Client: The target is a C6 domain-containing protein from an unclassified Panagrolaimus.

Target sequence: MYIFLIGVILLEVFQISNGCTCLCATCKDLPMTDPPYSPGTAKSPGRVTESIDSNGCKTYTVTCDAMGTNYVMIGANQKFIPLSQYGAGTKTARLFCEDDETIEGVDWSGNSVNVTSVYCSYAVPSGK

Starting minibinder: PPPPPRPAGQYGEPEAARRMIQGVREVLSQGPLSEHQRSPLRLIVKGMALSEENKEAGLDAIDA

A model of the two together, with the target as the first chain:
């Protein structure tokens, strides 16, 4: 009995691992861009770091550096789509490669967003 | 420490609107905003995937 069950289990695990893990590991690099133009905002320093999660899927950590007390935001797709809080301090966001080869993030309202690029922006104080 | 949770998926629009309003209120709670800080916040609200009624509620919250 156990030999039969072990054989079936091994076959299923082998097929599942080959199919699903390959797709969610295949997302391309996540590029950083300039923010969309907005009066009183400018590009700020940041980076994207890739890693592999416990399921073998690519993940991306976006970090936008603090700019003193100036408000900082991680944004998506060269649009005003916030992936972080808007405020002072270093901001981070975690994004995930999905089985359809898209990179998924979450905006303020908790909606999933297909992310093709990210940026860091900060609010420049008036008179600067 | 355990890896951050994956996104939970999309909320229905009433809850998404409430979360957007809460996000706006958190920004405003950090102190008085200049127009240079308010203008990007308005653009964020206008760009969300919400009904025009819910976007207008967000804009009203910014200007309240």
């Amino acid at each position: 009995m156990y030999i039969f069950l072990i054989g079936v289990i091994l076959l299923e695990v082998f097929q599942i691992s080959n199919g699903c893990t390959c797709l969610c590991a295949t997302c391309k690099d996540l590029p950083m861009t300039d923010p969309p133009y907005s009066p009183g905002t400018a590009k700020s320093p940041g980076r994207v770091t890739e890693s592999i999660d416990s399921n073998g899927c690519k993940t991306y950590t976006v970090t936008c550096d603090a700019m003193g007390t100036n408000y900082v935001m991680i944004g998506a797709n060269q649009k005003f789509i916030p992936l972080s809080q808007y405020g002072a301090g270093t901001k981070t966001a975690r994004l995930f490669c999905e089985d359809d080869e898209t990179i998924e993030g979450v905006d303020w309202s908790g909606n999933s967003v297909n992310v093709t690029s990210v940026y860091c922006s900060y609010a420049v104080p008036s008179g600067k | 420490p355990p890896p951050p949770p994956r996104p939970a998926g999309q909320y229905g629009e009433p809850e998404a609107a409430r979360r957007m309003i809460q996000g706006v209120r958190e920004v405003l709670s950090q102190g008085p905003l200049s127009e240079h800080q308010r203008s990007p916040l308005r653009l964020i609200v206008k760009g969300m995937a919400l009904s025009e009624e819910n976007k207008e509620a967000g804009l009203d919250a910014i200007d309240a």

Consultant: All structures and binding outcomes here are predictions from computer models, not measurements.

Client: The first trial changes binder arginine 6 to lysine, glycine 23 to aspartate and glutamine 37 to proline. What happens?

Consultant: Arg6 forms salt bridges with target Asp53 and Glu98, touches Phe96 and hydrogen-bonds to Cys97's backbone. Gly23 grazes target Trp108, and Gln37 grazes Tyr71, Tyr86 and Ala123. The variant is predicted to bind more weakly, with no reliable pose. Proline may disrupt the binder's second helix, but its effect isn't isolated.

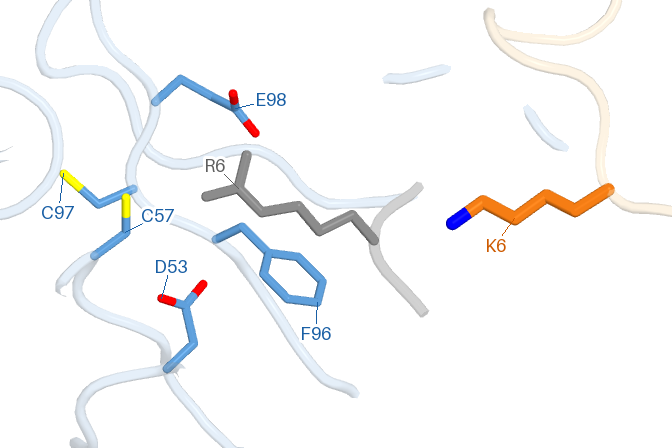
Arginine 6 to lysine overlaid on the earlier pose, old side chain gray and new orange, with target Asp53, Cys57, Phe96, Cys97 and Glu98 blue. The close-ups each come from a single predicted structure, whose polar contacts are dashed; the description keeps to bonds found in a majority of the models.

Client: What about tyrosine 11 to aspartate with leucine 41 to glutamate?

Consultant: Tyr11 rests on target Gly110, and Leu41 on Trp108. Predicted binding is worse and the placement uncertain. Charges probably suit these packing sites poorly.

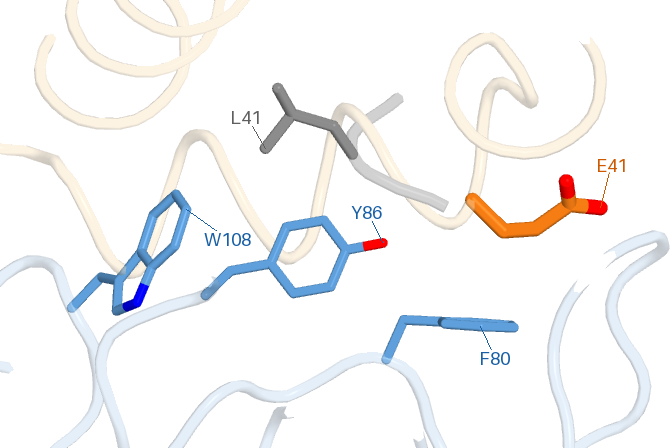
Leucine 41 to glutamate on the earlier pose, near target Phe80, Tyr86 and Trp108.

Client: And arginine 6 to lysine with leucine 43 to arginine?

Consultant: Arg6 has its salt bridges, and Leu43 touches target Phe80. The score is about level, so neither substitution is kept. The pose is too uncertain to explain why.

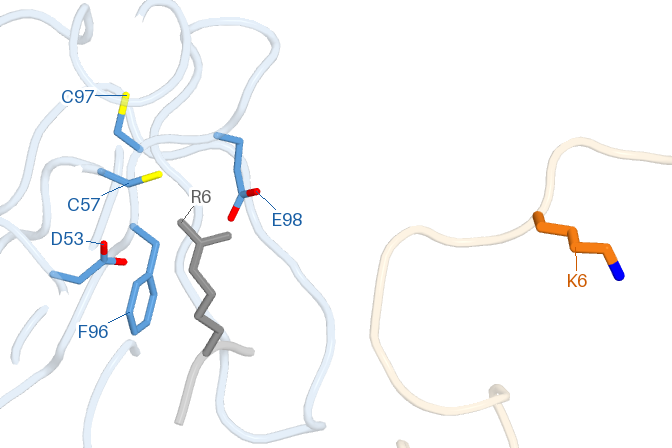
Arginine 6 to lysine on the earlier pose, near target Asp53, Phe96 and Glu98.

Client: Glutamate 26 to aspartate?

Consultant: Glu26 just reaches target Gln85. Predicted binding hardly changes, and the starting design stays. The shorter aspartate holds no lasting contact, but there seems little to lose.

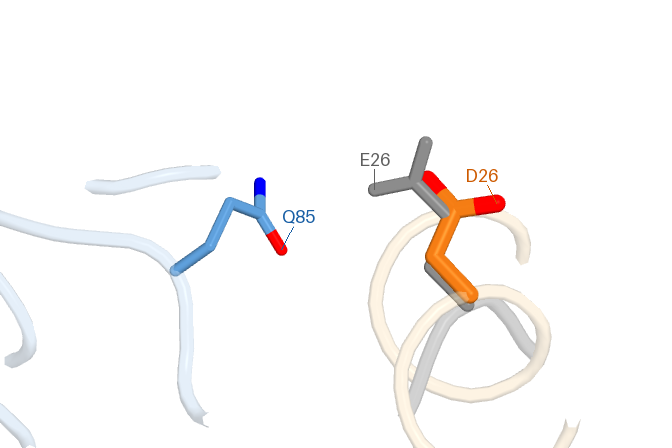
Glutamate 26 to aspartate, with target Gln85.

Client: How does glutamine 10 to tyrosine fare?

Consultant: Gln10, in the binder's opening loop, lies against target Asn111. The variant scores much the same and is set aside. Tyrosine touches both Asn111 and Ser112, without evident benefit.

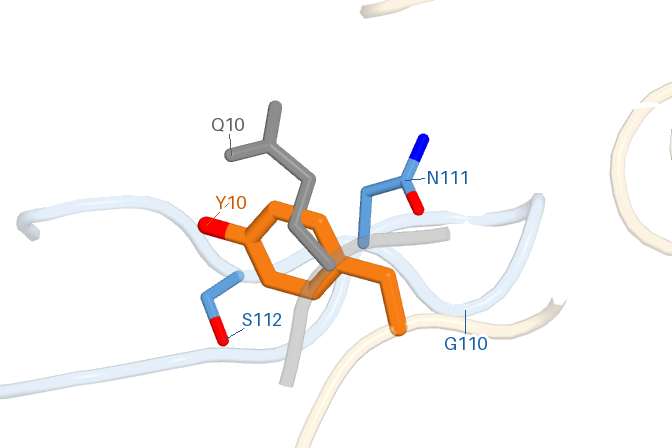
Glutamine 10 to tyrosine, with target Gly110, Asn111 and Ser112.

Client: Alanine 16 to serine, glutamine 37 to glutamate and proline 40 to valine?

Consultant: Ala16 brushes target Ser109 and Asn111, Gln37 skims the Tyr71 patch, and Pro40 sits on Thr41. Together these substitutions are predicted to weaken binding. Without a dependable pose, the cause stays open.

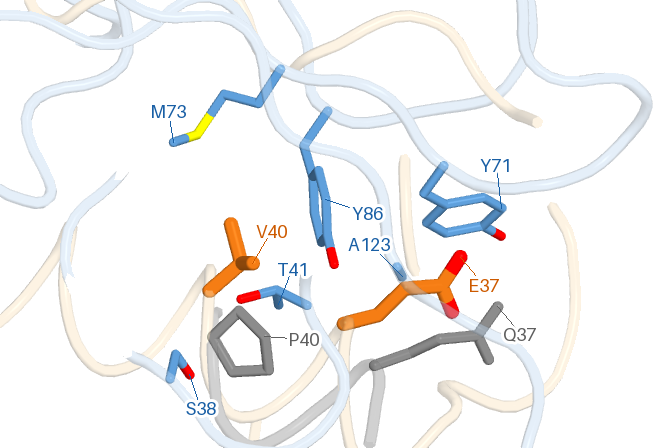
Proline 40 to valine and glutamine 37 to glutamate on the earlier pose, near target Thr41, Tyr71 and Tyr86.

Client: Tyrosine 11 to phenylalanine with glutamate 26 to proline?

Consultant: Tyr11 contacts target Gly110, while Glu26 grazes Gln85. This pair is inferior by the score and cannot be placed reliably. Proline, lacking a backbone amide hydrogen, may destabilize the first helix.

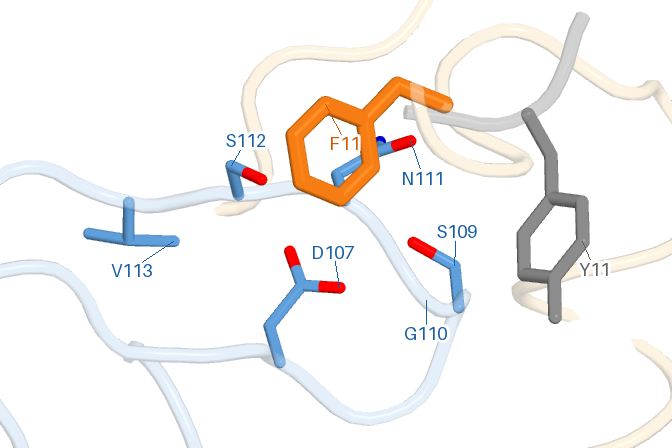
Tyrosine 11 to phenylalanine on the earlier pose, near target Gly110 and Asn111.

Client: What of arginine 6 to valine with glycine 23 to tyrosine?

Consultant: Arg6 pairs with target Asp53 and Glu98, and Gly23 lies just within reach of Trp108. The variant is predicted to bind worse, and its pose is doubtful. Lost charge pairing or tyrosine's bulk could be responsible.

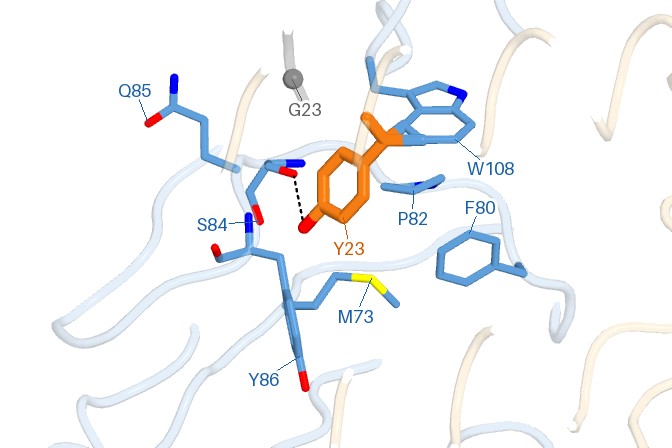
Glycine 23 to tyrosine, with target Gln85, Tyr86 and Trp108.

Client: Alanine 16 to arginine?

Consultant: Ala16, in the first helix, only brushes target Ser109 and Asn111. This substitution is predicted to strengthen binding, giving the best design so far. Arginine packs against both residues, probably because its length spans the gap. Binder Val27 also gains a backbone hydrogen bond to target Tyr71, and binder Gln37 settles against that tyrosine.

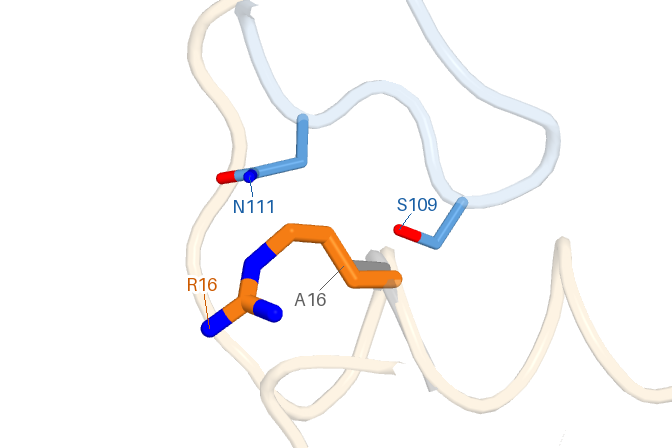
Alanine 16 to arginine, with target Ser109 and Asn111.

Client: On that design, arginine 6 to proline with methionine 48 to leucine?

Consultant: Arg6 engages target Asp53, Glu98 and Phe96, and Met48, just past the second helix, touches Trp108. Predicted binding weakens. Leu48 meets target Pro82 and Asp107 instead, Pro6 holds nothing steadily, and binder Pro7 loses target Phe96 and Val106. Those losses may outweigh new packing by binder His36 and Ile44.

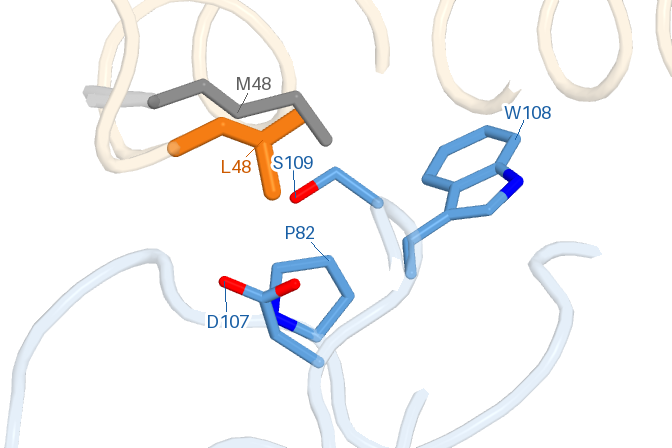
Methionine 48 to leucine, with target Pro82, Asp107 and Trp108.

Client: Alanine 8 to proline, histidine 36 to asparagine and isoleucine 44 to methionine?

Consultant: Ala8 grazes target Val106 and Gly110; His36 touches Gly40, Ser126 and Gly127; Ile44 touches Met73, Pro82 and Trp108. The variant is predicted to bind more tightly, so all three carry forward. Pro8 has no stable contact. Asn36 keeps target Gly40 and hydrogen-bonds to Val124's backbone, while Met44 adds target Phe80 and Tyr86. Flexible methionine may fit this hydrophobic patch better, though the credit can't be divided.

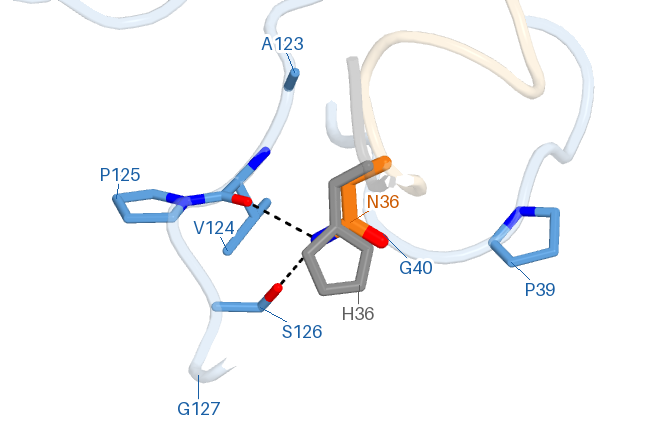
Histidine 36 to asparagine, with target Gly40, Val124 and Ser126.

Client: Glycine 23 to lysine, glutamine 37 to glutamate and leucine 43 to asparagine?

Consultant: Gly23 skims target Gln85 and Trp108, Gln37 rests on Tyr71, and Leu43 on Phe80. The combination is superior by the score and becomes the best design so far. Lys23 lies against target Trp108, Glu37 against Tyr71, Tyr86 and Ala123, and Asn43 still against Phe80. Binder Glu26 gains a hydrogen bond to target Gln85, while Gln10 loses one to Asn111. Broader coverage of the aromatic residues may explain the gain.

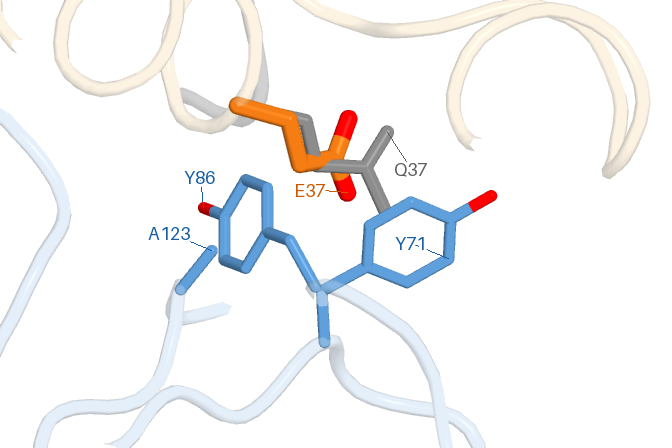
Glutamine 37 to glutamate, with target Tyr71, Tyr86 and Ala123.

Client: How about glycine 47 to alanine with alanine 49 to aspartate?

Consultant: Gly47 has no consistent partner, and Ala49 brushes target Asn111. The pair is predicted to bind better and is kept. Ala47 reaches target Phe80, while Asp49 remains peripheral. Binder Gln10 regains its hydrogen bond, and Met48 adds target Asp107. Alanine plausibly supplies packing and steadies the helix, but aspartate may contribute.

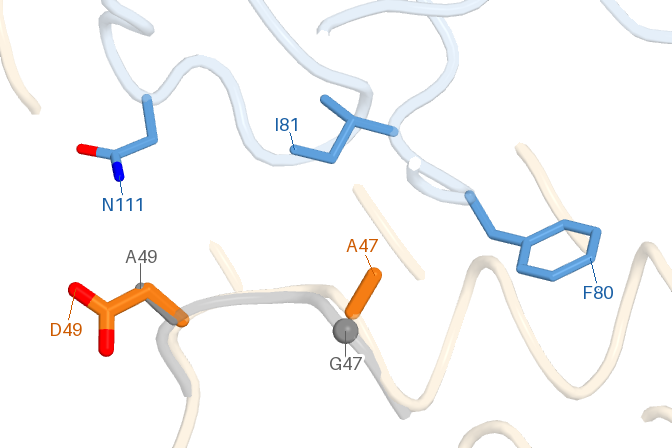
Glycine 47 to alanine and alanine 49 to aspartate, with target Phe80, Ile81 and Asn111.

Client: Arginine 6 to threonine, serine 34 to lysine and asparagine 43 to isoleucine?

Consultant: Arg6 touches target Phe96 and pairs with Glu98, Ser34 grazes Ser126, and Asn43 meets Phe80. Predicted binding is far weaker. Ile43 retains target Phe80, but Thr6 and Lys34 find no steady partners, and binder Pro7, Gln10 and Glu37 lose contacts. Losing the arginine anchor is a plausible cause, despite new hydrogen bonds elsewhere.

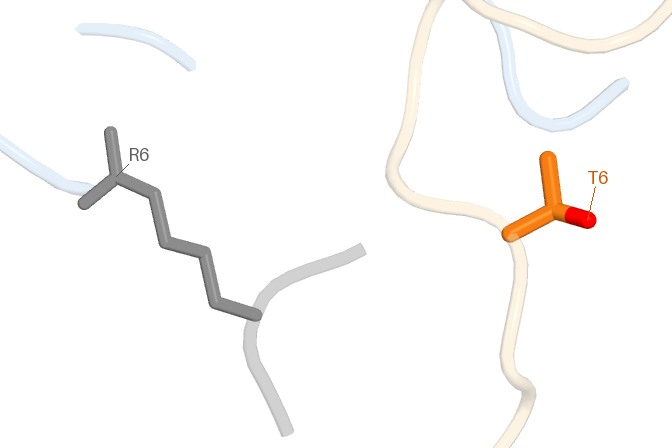
Arginine 6 to threonine, with the old binder overlaid on the new pose and no target residue nearby.

Client: Methionine 48 to leucine by itself?

Consultant: Met48 now lies against target Pro82, Asp107 and Trp108. The substitution is predicted to weaken binding greatly. Leucine holds no stable contact, the pose shifts, and binder Arg6, Gln10 and Glu26 lose interactions. The site apparently needs methionine's reach and flexibility as well as its hydrophobicity.

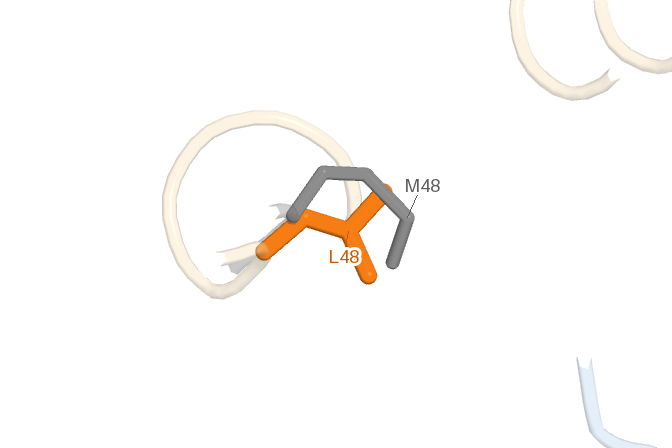
Methionine 48 to leucine, with the old binder overlaid on the new pose and no target residue in range.

Client: Arginine 6 to leucine, methionine 44 to leucine and methionine 48 to tryptophan?

Consultant: Arg6 holds target Phe96 and Glu98, and both methionines pack around target Pro82 and Trp108. The variant is far inferior by the score, with no trustworthy pose. Removing the charge while reshaping both hydrophobic side chains probably disturbs too much.

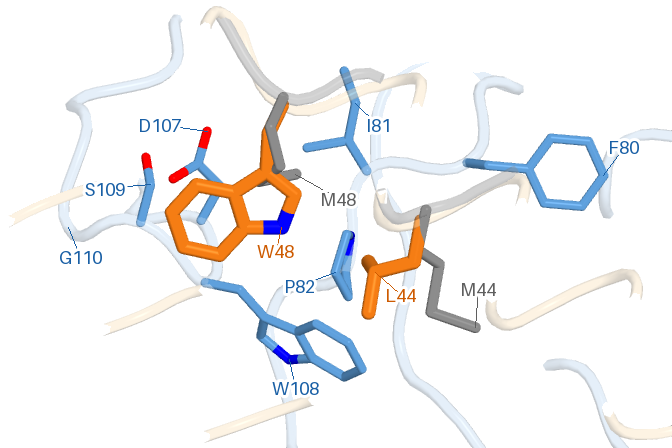
Methionine 44 to leucine and methionine 48 to tryptophan on the earlier pose, near target Phe80, Pro82 and Trp108.

Client: Proline 3 to leucine, glutamate 26 to isoleucine and glutamine 30 to aspartate?

Consultant: Pro3 touches target Arg94, Glu26 hydrogen-bonds to Gln85, and Gln30 meets Tyr71 and bonds to Tyr86's backbone. The variant is predicted to bind much worse, and its placement is unresolved. Isoleucine's side chain cannot hydrogen-bond and aspartate lacks glutamine's donor group, so both polar links may fail.

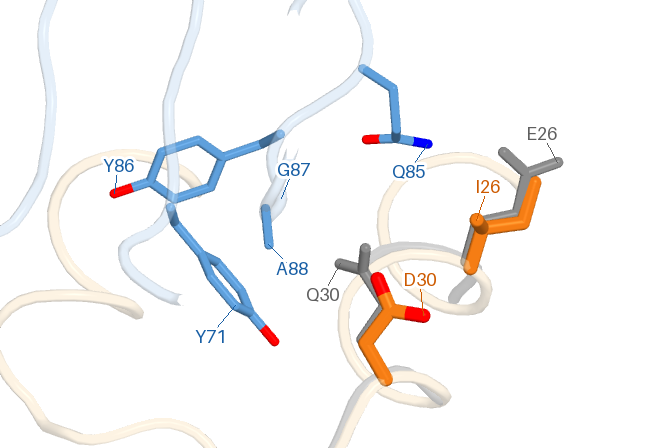
Glutamate 26 to isoleucine and glutamine 30 to aspartate on the earlier pose, near target Tyr71, Gln85 and Tyr86.

Client: Glutamine 10 to tyrosine, asparagine 43 to glycine and alanine 47 to glycine?

Consultant: Gln10 hydrogen-bonds to target Asn111, while Asn43 and Ala47 rest on Phe80. Predicted binding falls sharply. Tyr10 and Gly47 lack lasting contacts, and Gly43 only grazes Phe80. Binder Pro40 reaches that ring, but Met48 loses target Pro82 and Asp107. The glycines likely remove packing and loosen the helix, though the lost hydrogen bond may matter too.

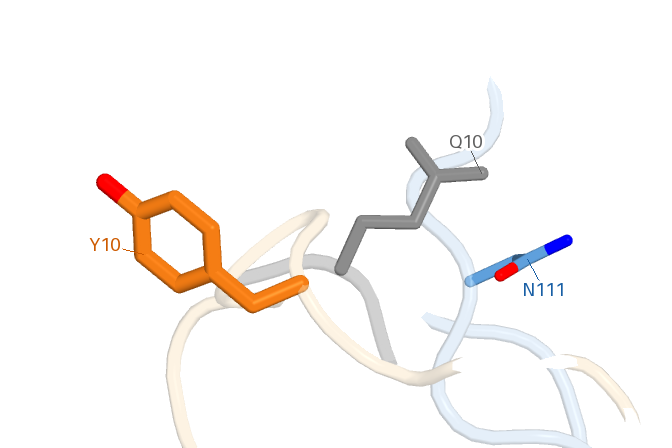
Glutamine 10 to tyrosine, with target Asn111.

Client: Which design is best overall?

Consultant: The one that adds Ala47 and Asp49 to the retained Pro8, Arg16, Lys23, Asn36, Glu37, Asn43 and Met44. It is predicted to bind far more tightly than the start, with a confidently modelled interface.

Its sequence: PPPPPRPPGQYGEPERARRMIQKVREVLSQGPLSENERSPLRNMVKAMDLSEENKEAGLDAIDA

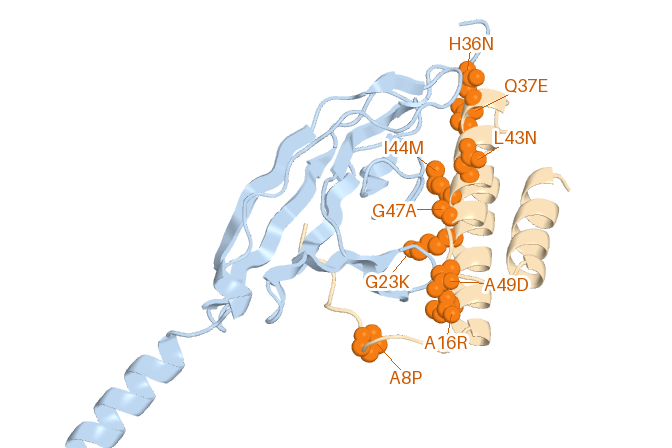
The final complex, target pale blue and binder pale orange, with side chains that differ from the start as orange spheres.

Client: What does this target want from a binder?

Consultant: The predictions favor flexible hydrophobic side chains, binder Met44 and Met48, on the target patch around Phe80, Pro82 and Trp108, with Ala47 and Lys23 packing alongside. They favor long Arg16 against target Ser109 and Asn111, and positive Arg6 beside target Glu98. Binder Gln10, Glu26, Gln30 and Asn36 supply hydrogen bonds, while Glu37 covers target Tyr71 and Tyr86. Arg16 and Met48 have the clearest support, from single substitutions.

The predictions disfavor leucine at binder position 48. Combined substitutions also suggest avoiding new prolines or glycines in the helices, a charge at position 41, and an uncharged residue at position 6.